Student: What surface does the binder cover on this target, a DUF2190 family protein from Alphaproteobacteria?
Target: MKNFIQEGRYLTVPAPYNVEAGDGLQVGQIFGVAAEAALSGDDVDIDTNGAYELDKAPSQAWGLGALVYWDDTNKYCTTTASGNLLIGAATAVVAGGAGDTLGSVRLNGSARANEAV
Starting binder: ERVYFLAIFEPLPDGIRIHSFARTDSAPEFALFHTSDLKNASPEEALEAVRQLLEMATRAIARGRWSPSSYRYHR

Computed backbone of the complex, before any changes:
């Protein structure tokens, strides 16, 4: 296929900041989970699909299947839509305590947005 | 748990390559954490990158996202 660049699930992007493996990151309308550590400006492979445990806004309960957004200011997932990028849905219930700072998210496979690569 | 860090610098034609290794008390052999290529980096920028890599490795180990023992399994 002459216009094929790569599978849309995994992308190589310049890291927008220092990341470790498992960190979420956003470049424009693309969100993914870093497969490896990378310093800001270095290429890093991201997984735009799959289910991951990610940092979550504290004091915010999630229901199973709740829509999840990435807050690129605070670098965590939230159910608050305003100003944040839709990245998928919760795969488990999470309590809303101040110490409940991790959530499980099935990424929507920003693959549909990945057509802009 | 304490993290021990080793950075090895490799000159490149247009910059510097940093090989970052880490170990812990419970995983006592250094394992490769990351290799970074810094284009046109000054010595000061390279040293700052090492500091950042140490912080990154320490956090990744603390969060269970990386371990020196996991590296040994790809041997």
């Amino acid at each position: 296929m002459k216009n094929f660049i790569q599978e849309g699930r995994y992308l190589t992007v310049p890291a927008p900041y220092n990341v470790e493996a498992g960190d979420g990151l956003q470049v424009g309308q693309i969100f993914g989970v870093a497969a490896e550590a990378a310093l800001s400006g270095d290429d890093v492979d991201i997984d735009t699909n799959g289910a991951y445990e990610l940092d979550k806004a504290p004091s915010q309960a999630w229901g199973l299947g709740a829509l999840v957004y990435w807050d690129d200011t605070n670098k965590y997932c939230t159910t608050t839509a305003s100003g944040n990028l839709l990245i998928g849905a919760a795969t488990a219930v999470v309590a809303g305590g101040a110490g409940d700072t991790l959530g499980s998210v099935r990424l929507n496979g920003s693959a549909r947005a990945n057509e802009a690569v | 748990e304490r993290v021990y860090f080793l950075a090895i610098f490799e000159p490149l034609p247009d910059g510097i390559r940093i090989h970052s290794f880490a170990r812990t008390d419970s995983a006592p052999e250094f394992a490769l954490f990351h290799t970074s290529d810094l284009k046109n980096a000054s010595p000061e920028e390279a040293l700052e990158a090492v500091r950042q890599l140490l912080e990154m490795a320490t956090r990744a180990i603390a969060r269970g996202r990386w371990s020196p023992s996991s590296y040994r399994y790809h041997r």

Tutor: It covers an acidic loop around target E20 and D23 and a nonpolar patch at target A37, A38 and L39. Binder helix 1 and the following loop offer R59, R63 and R65 to the acids, while strand 3 lies against the patch. All structures and binding effects here are computed, with nothing measured in an assay.

Student: What happens with L38M, L53I and R63P?

Tutor: Predicted binding is reduced. Binder L38 only grazes target L39, but L53 packs against it, and R63 forms salt bridges with target E20, D23 and D55. Proline removes that charge and may distort the helix. The variant's placement is uncertain, so its new contacts are unknown.

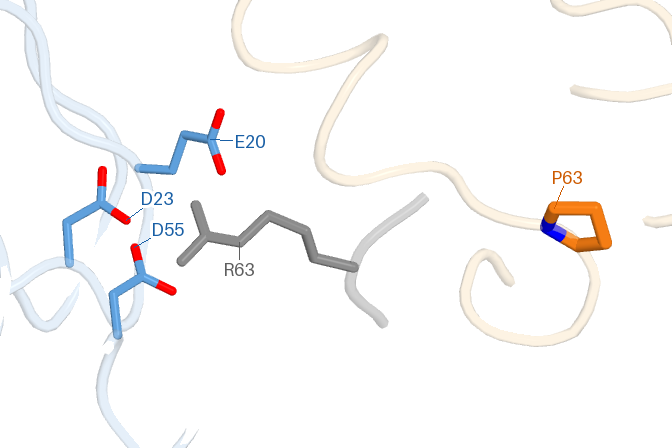
R63P near target E20, D23 and D55, overlaid on the earlier pose, with the old side chain gray, the new orange and target residues blue. These views use one predicted model apiece and draw its polar contacts as dashes; the description keeps to bonds found in a majority of the models.

Student: And F33Y, D37A and L38R?

Tutor: Computed binding goes up, making this the template, the design that further changes build on. On strand 3, Y33 keeps the packing against target A37, and R38 gains a salt bridge with target D42. D37A removes an acid near that same aspartate. Better charge matching probably helps, though no change is tested alone.

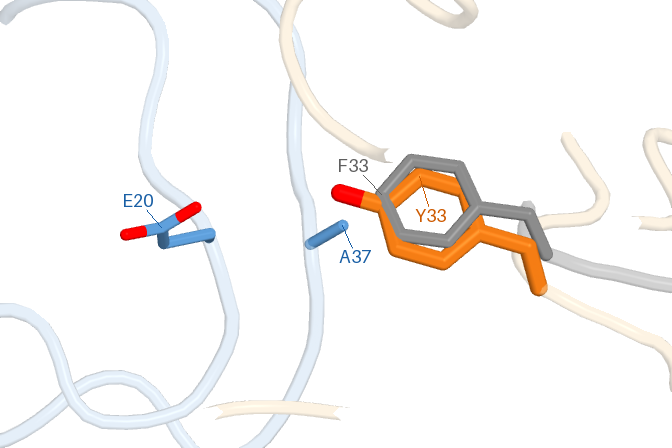
F33Y with target E20 and A37.

Student: What about M56H, R59F and R63T in the helix?

Tutor: Predicted binding is sharply reduced, with no reliable pose. Binder M56 packs against target N18 and L39, which a more polar histidine may do less well. Both lost arginines pair with target E20 in the template.

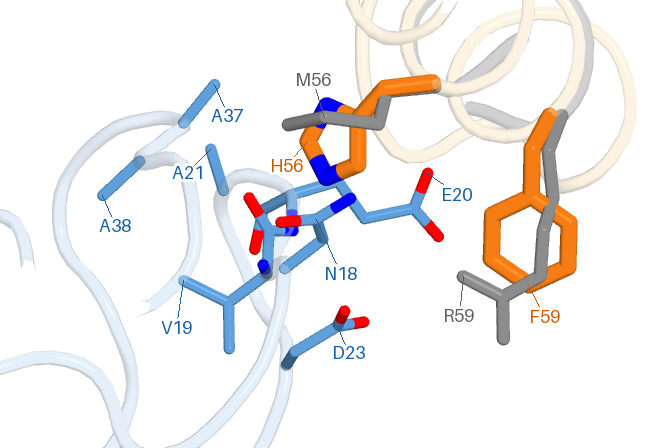
M56H and R59F overlaid on the earlier pose, near target N18, E20 and D23.

Student: How do Q52N, A60L and R75I fare?

Tutor: They make a much poorer predicted binder, of uncertain placement. The shorter asparagine may miss binder Q52's hydrogen bond to target N18, and leucine may crowd target E20, where A60 sits closely. Binder R75, at the chain's end, has no stable contact to lose.

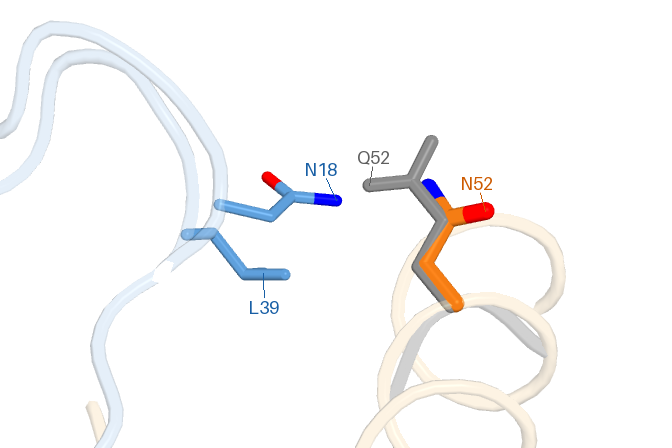
Q52N overlaid on the earlier pose, with target N18 and L39.

Student: Then A49S, Q52L and R65F?

Tutor: Computed binding goes down steeply, and the pose is doubtful. Binder A49 only brushes target L39, but leucine cannot supply Q52's hydrogen bond. R65 bonds to the backbone of target G22 and pairs with D23, and a phenyl ring can do neither.

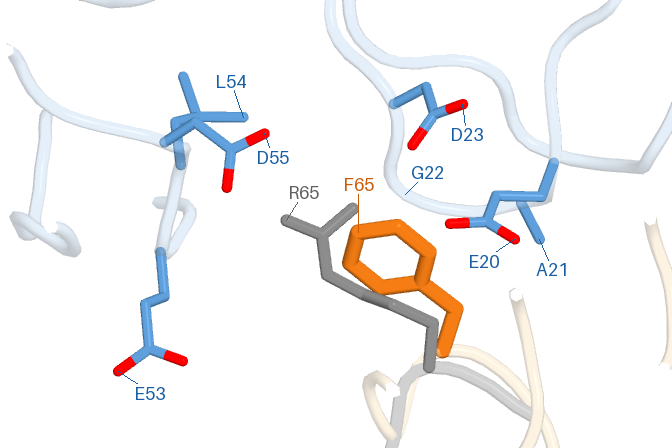
R65F overlaid on the earlier pose, near target G22 and D23.

Student: What do R38Q, A49F and R75V do?

Tutor: They are predicted to impair binding severely, leaving no trustworthy pose. Neutral glutamine gives up the salt bridge to target D42, and phenylalanine may be too bulky beside target L39.

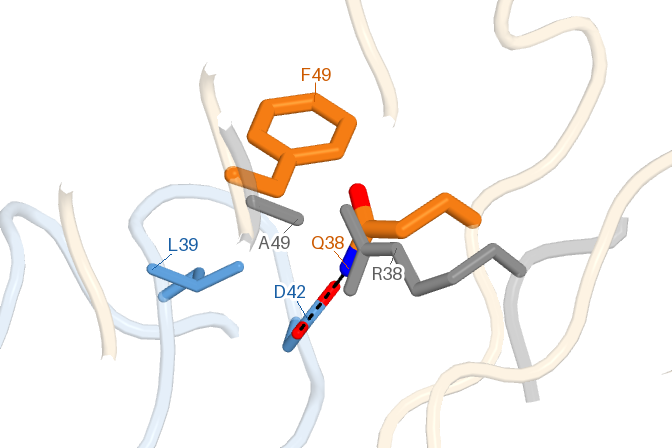
R38Q and A49F with target L39 and D42.

Student: And R59Y, R65E and R75F?

Tutor: This is a far poorer predicted binder, again without a clear placement. Tyrosine forfeits R59's salt bridge to target E20, while glutamate at 65 would likely repel target D23.

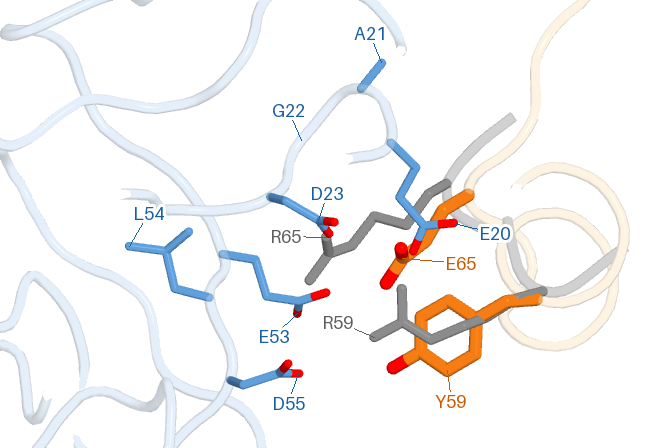
R65E and R59Y overlaid on the earlier pose, near target E20, G22 and D23.

Student: How about R65Q with R75W?

Tutor: Predicted binding is greatly reduced, and the pose is unreliable. Glutamine can donate hydrogen bonds but has no charge for target D23. Since binder R75 makes no lasting contact, R65Q is the likelier cause, though tryptophan could contribute.

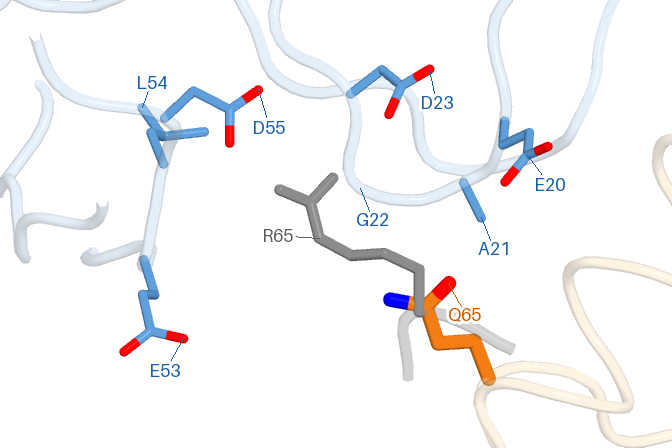
R65Q near target E20, G22 and D23.

Student: What follows from R38P, R63F and R65M?

Tutor: Computed binding goes far down, with no dependable pose. The template's salt bridges from these arginines reach target D42, E20, D23 and D55, and no replacement is charged. Proline may also disturb strand 3.

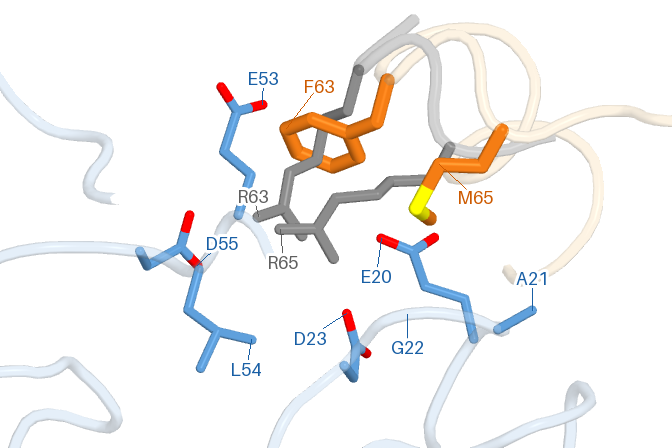
R65M and R63F overlaid on the earlier pose, near target E20, D23 and D55.

Student: And Y33F with H34K?

Tutor: The pair is predicted to impair binding badly, and placement is uncertain. Both template residues pack against target A37, and H34 also bonds to its backbone. The starting binder has F33 too, so I suspect lysine, whose long, charged side chain may suit that nonpolar spot poorly.

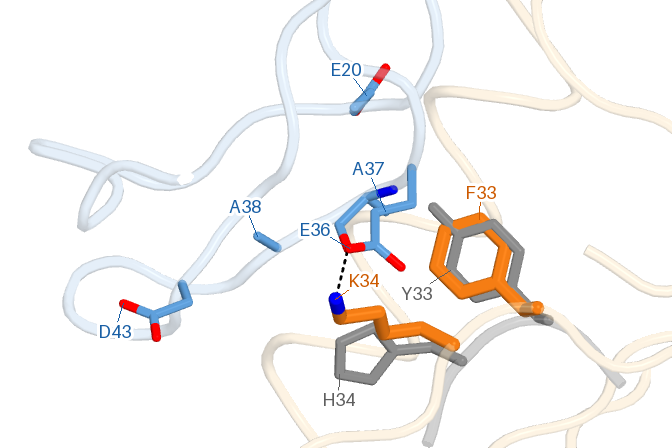
H34K and Y33F near target E36, A37 and A38.

Student: What of R2N, R38A and L54Q?

Tutor: They give a much poorer predicted binder with no settled pose. Only R38 has a steady target contact, its salt bridge to D42. Glutamine replacing helix residue L54 could also weaken the binder's fold.

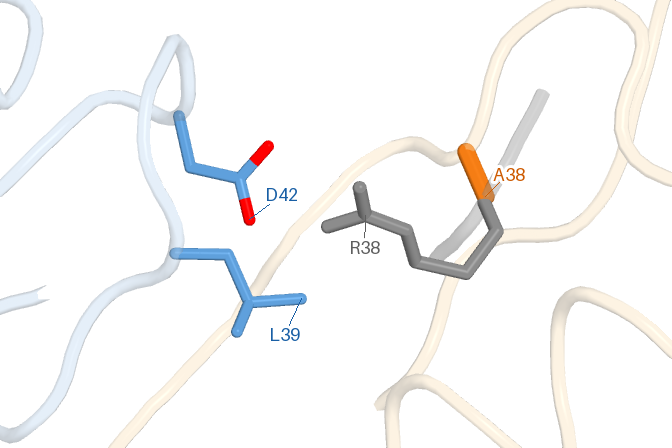
R38A with target L39 and D42.

Student: Then Y33M, Q52N and R75L?

Tutor: Predicted binding is strongly reduced, and the pose is in doubt. Methionine removes the ring lying against target A37, and asparagine again shortens the reach toward target N18. Either could matter.

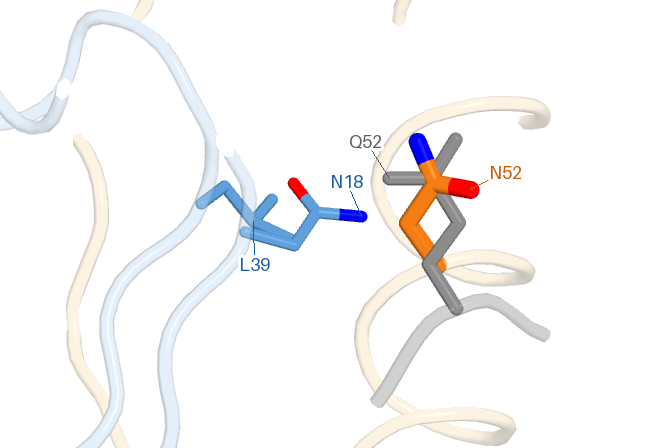
Q52N with target N18 and L39.

Student: What about H34A and T35R?

Tutor: Predicted binding is greatly improved, and this becomes the template. Binder A34 loses histidine's hydrogen bond but still packs against target A37. Where T35 has no steady contact, R35 packs against target E36 and forms a salt bridge with D45.

The pose shifts. Binder Y33 gains a backbone hydrogen bond with target A37, while binder L32 and S36 meet target E36 and A38, respectively. The helix loses some contacts, including Q52's bond to target N18 and R63's bridge to target D23. A smaller residue beside a new positive charge may let the strand settle closer.

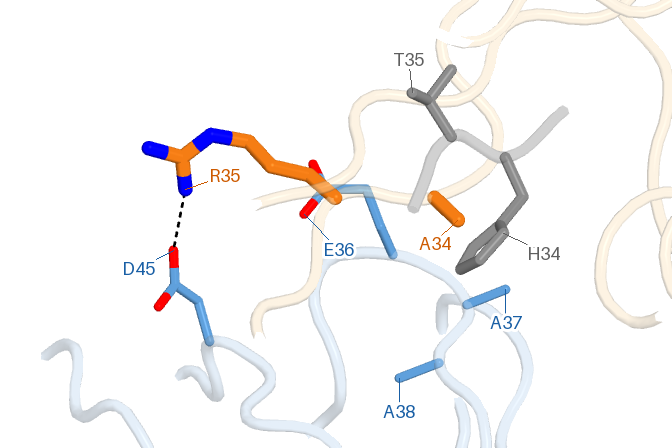
H34A and T35R with target E36, A37, A38 and D45.

Student: And S20L, Q52E and R75Q?

Tutor: The result is a better predicted binder and the new template. E52 keeps glutamine's length and packing against target L39, and restores the hydrogen bond to target N18. Binder position 20, on strand 2, has no steady contact either way, and 75 trades packing against target L102 for a light touch on A35 and E36.

Binder R35 stops packing against target E36 but gains a backbone bond with A37. Binder S36 now bonds to target D42 and the backbone of L39. The contacts don't reveal which change is responsible.

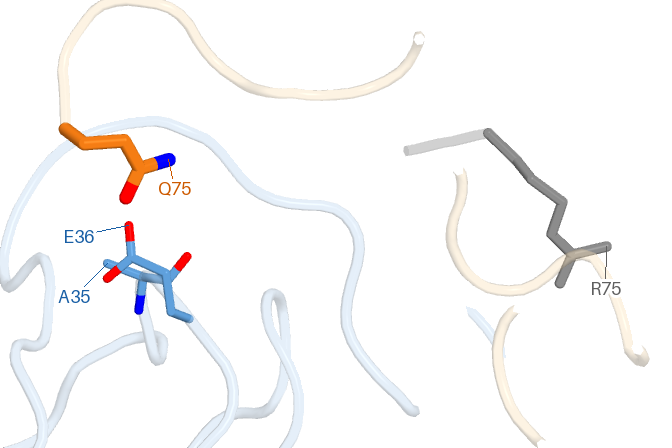
R75Q near target A35 and E36, with the old binder overlaid on the new pose.

Student: How do S36V and R65L fare?

Tutor: Computed binding goes down heavily, with no credible pose. Valine lacks the hydroxyl that lets serine bond to target L39 and D42. Leucine removes R65's salt bridge, which now goes to target E20.

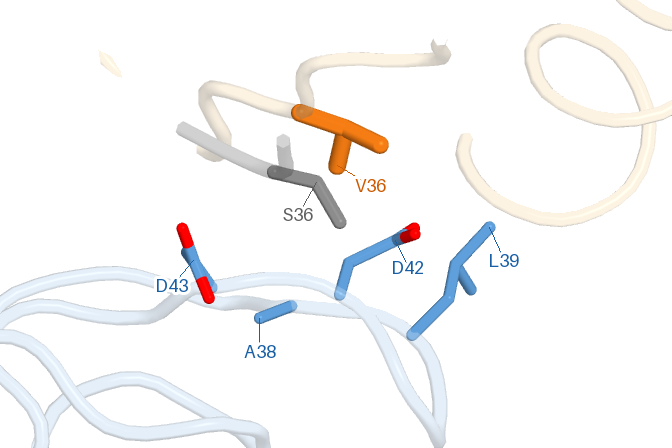
S36V with target A38, L39, D42 and D43.

Student: And S36V, A60V and R65E?

Tutor: They are predicted to impair binding greatly, and placement is unclear. The serine hydroxyl is again missing, and an acid would face target E20, which binder A60 only skims. Both S36V variants also change R65, so the effects can't be separated.

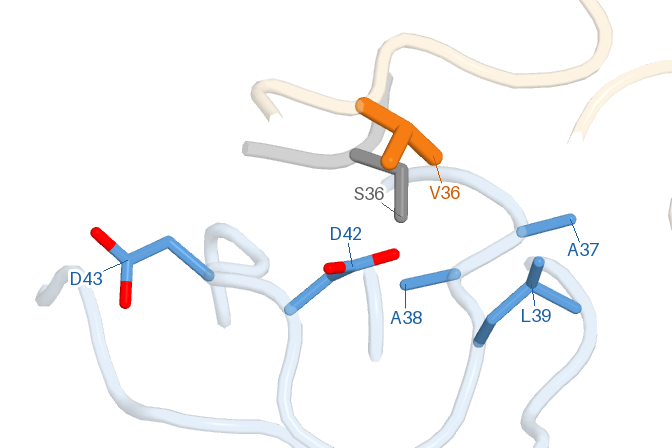
S36V near target A38, L39 and D42.

Student: Which design is best overall?

Tutor: The one carrying S20L, F33Y, H34A, T35R, D37A, L38R, Q52E and R75Q. It is a far better predicted binder than the start, with a confidently modelled interface.
Final binder: ERVYFLAIFEPLPDGIRIHLFARTDSAPEFALYARSARKNASPEEALEAVRELLEMATRAIARGRWSPSSYRYHQ

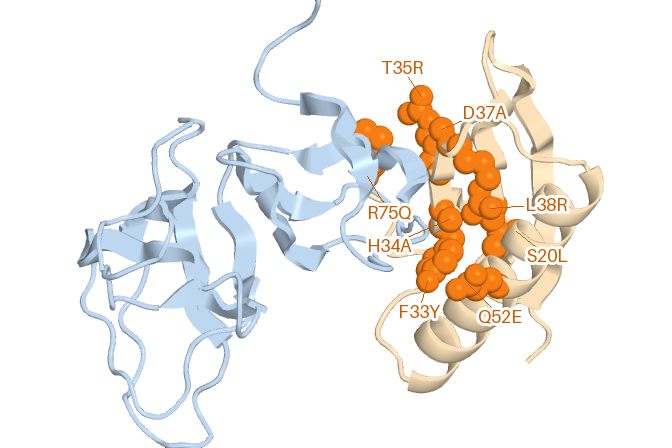
The final complex, with the target pale blue, the binder pale orange and side chains differing from the start as orange spheres.

Student: What does this target want from a binder?

Tutor: The predictions favor a strand at binder positions 32 to 38 that makes backbone bonds with target A37 and D43. It carries tyrosine at 33 to pack against target A37 and bond to E20, alanine at 34 and 37, and serine at 36 for target L39 and D42. Arginines at 35, 38 and 65 meet target D45, D42 and E20, respectively. In the helix, E52 bonds to target N18, while nonpolar L53 and M56 cover target L39 and N18.

Although changes always come in groups, the predictions argue against losing R38 or R65, putting an acid at 65 or lysine at 34, shortening 52, removing the hydroxyl at 36, or placing proline in the contacting helix or strand.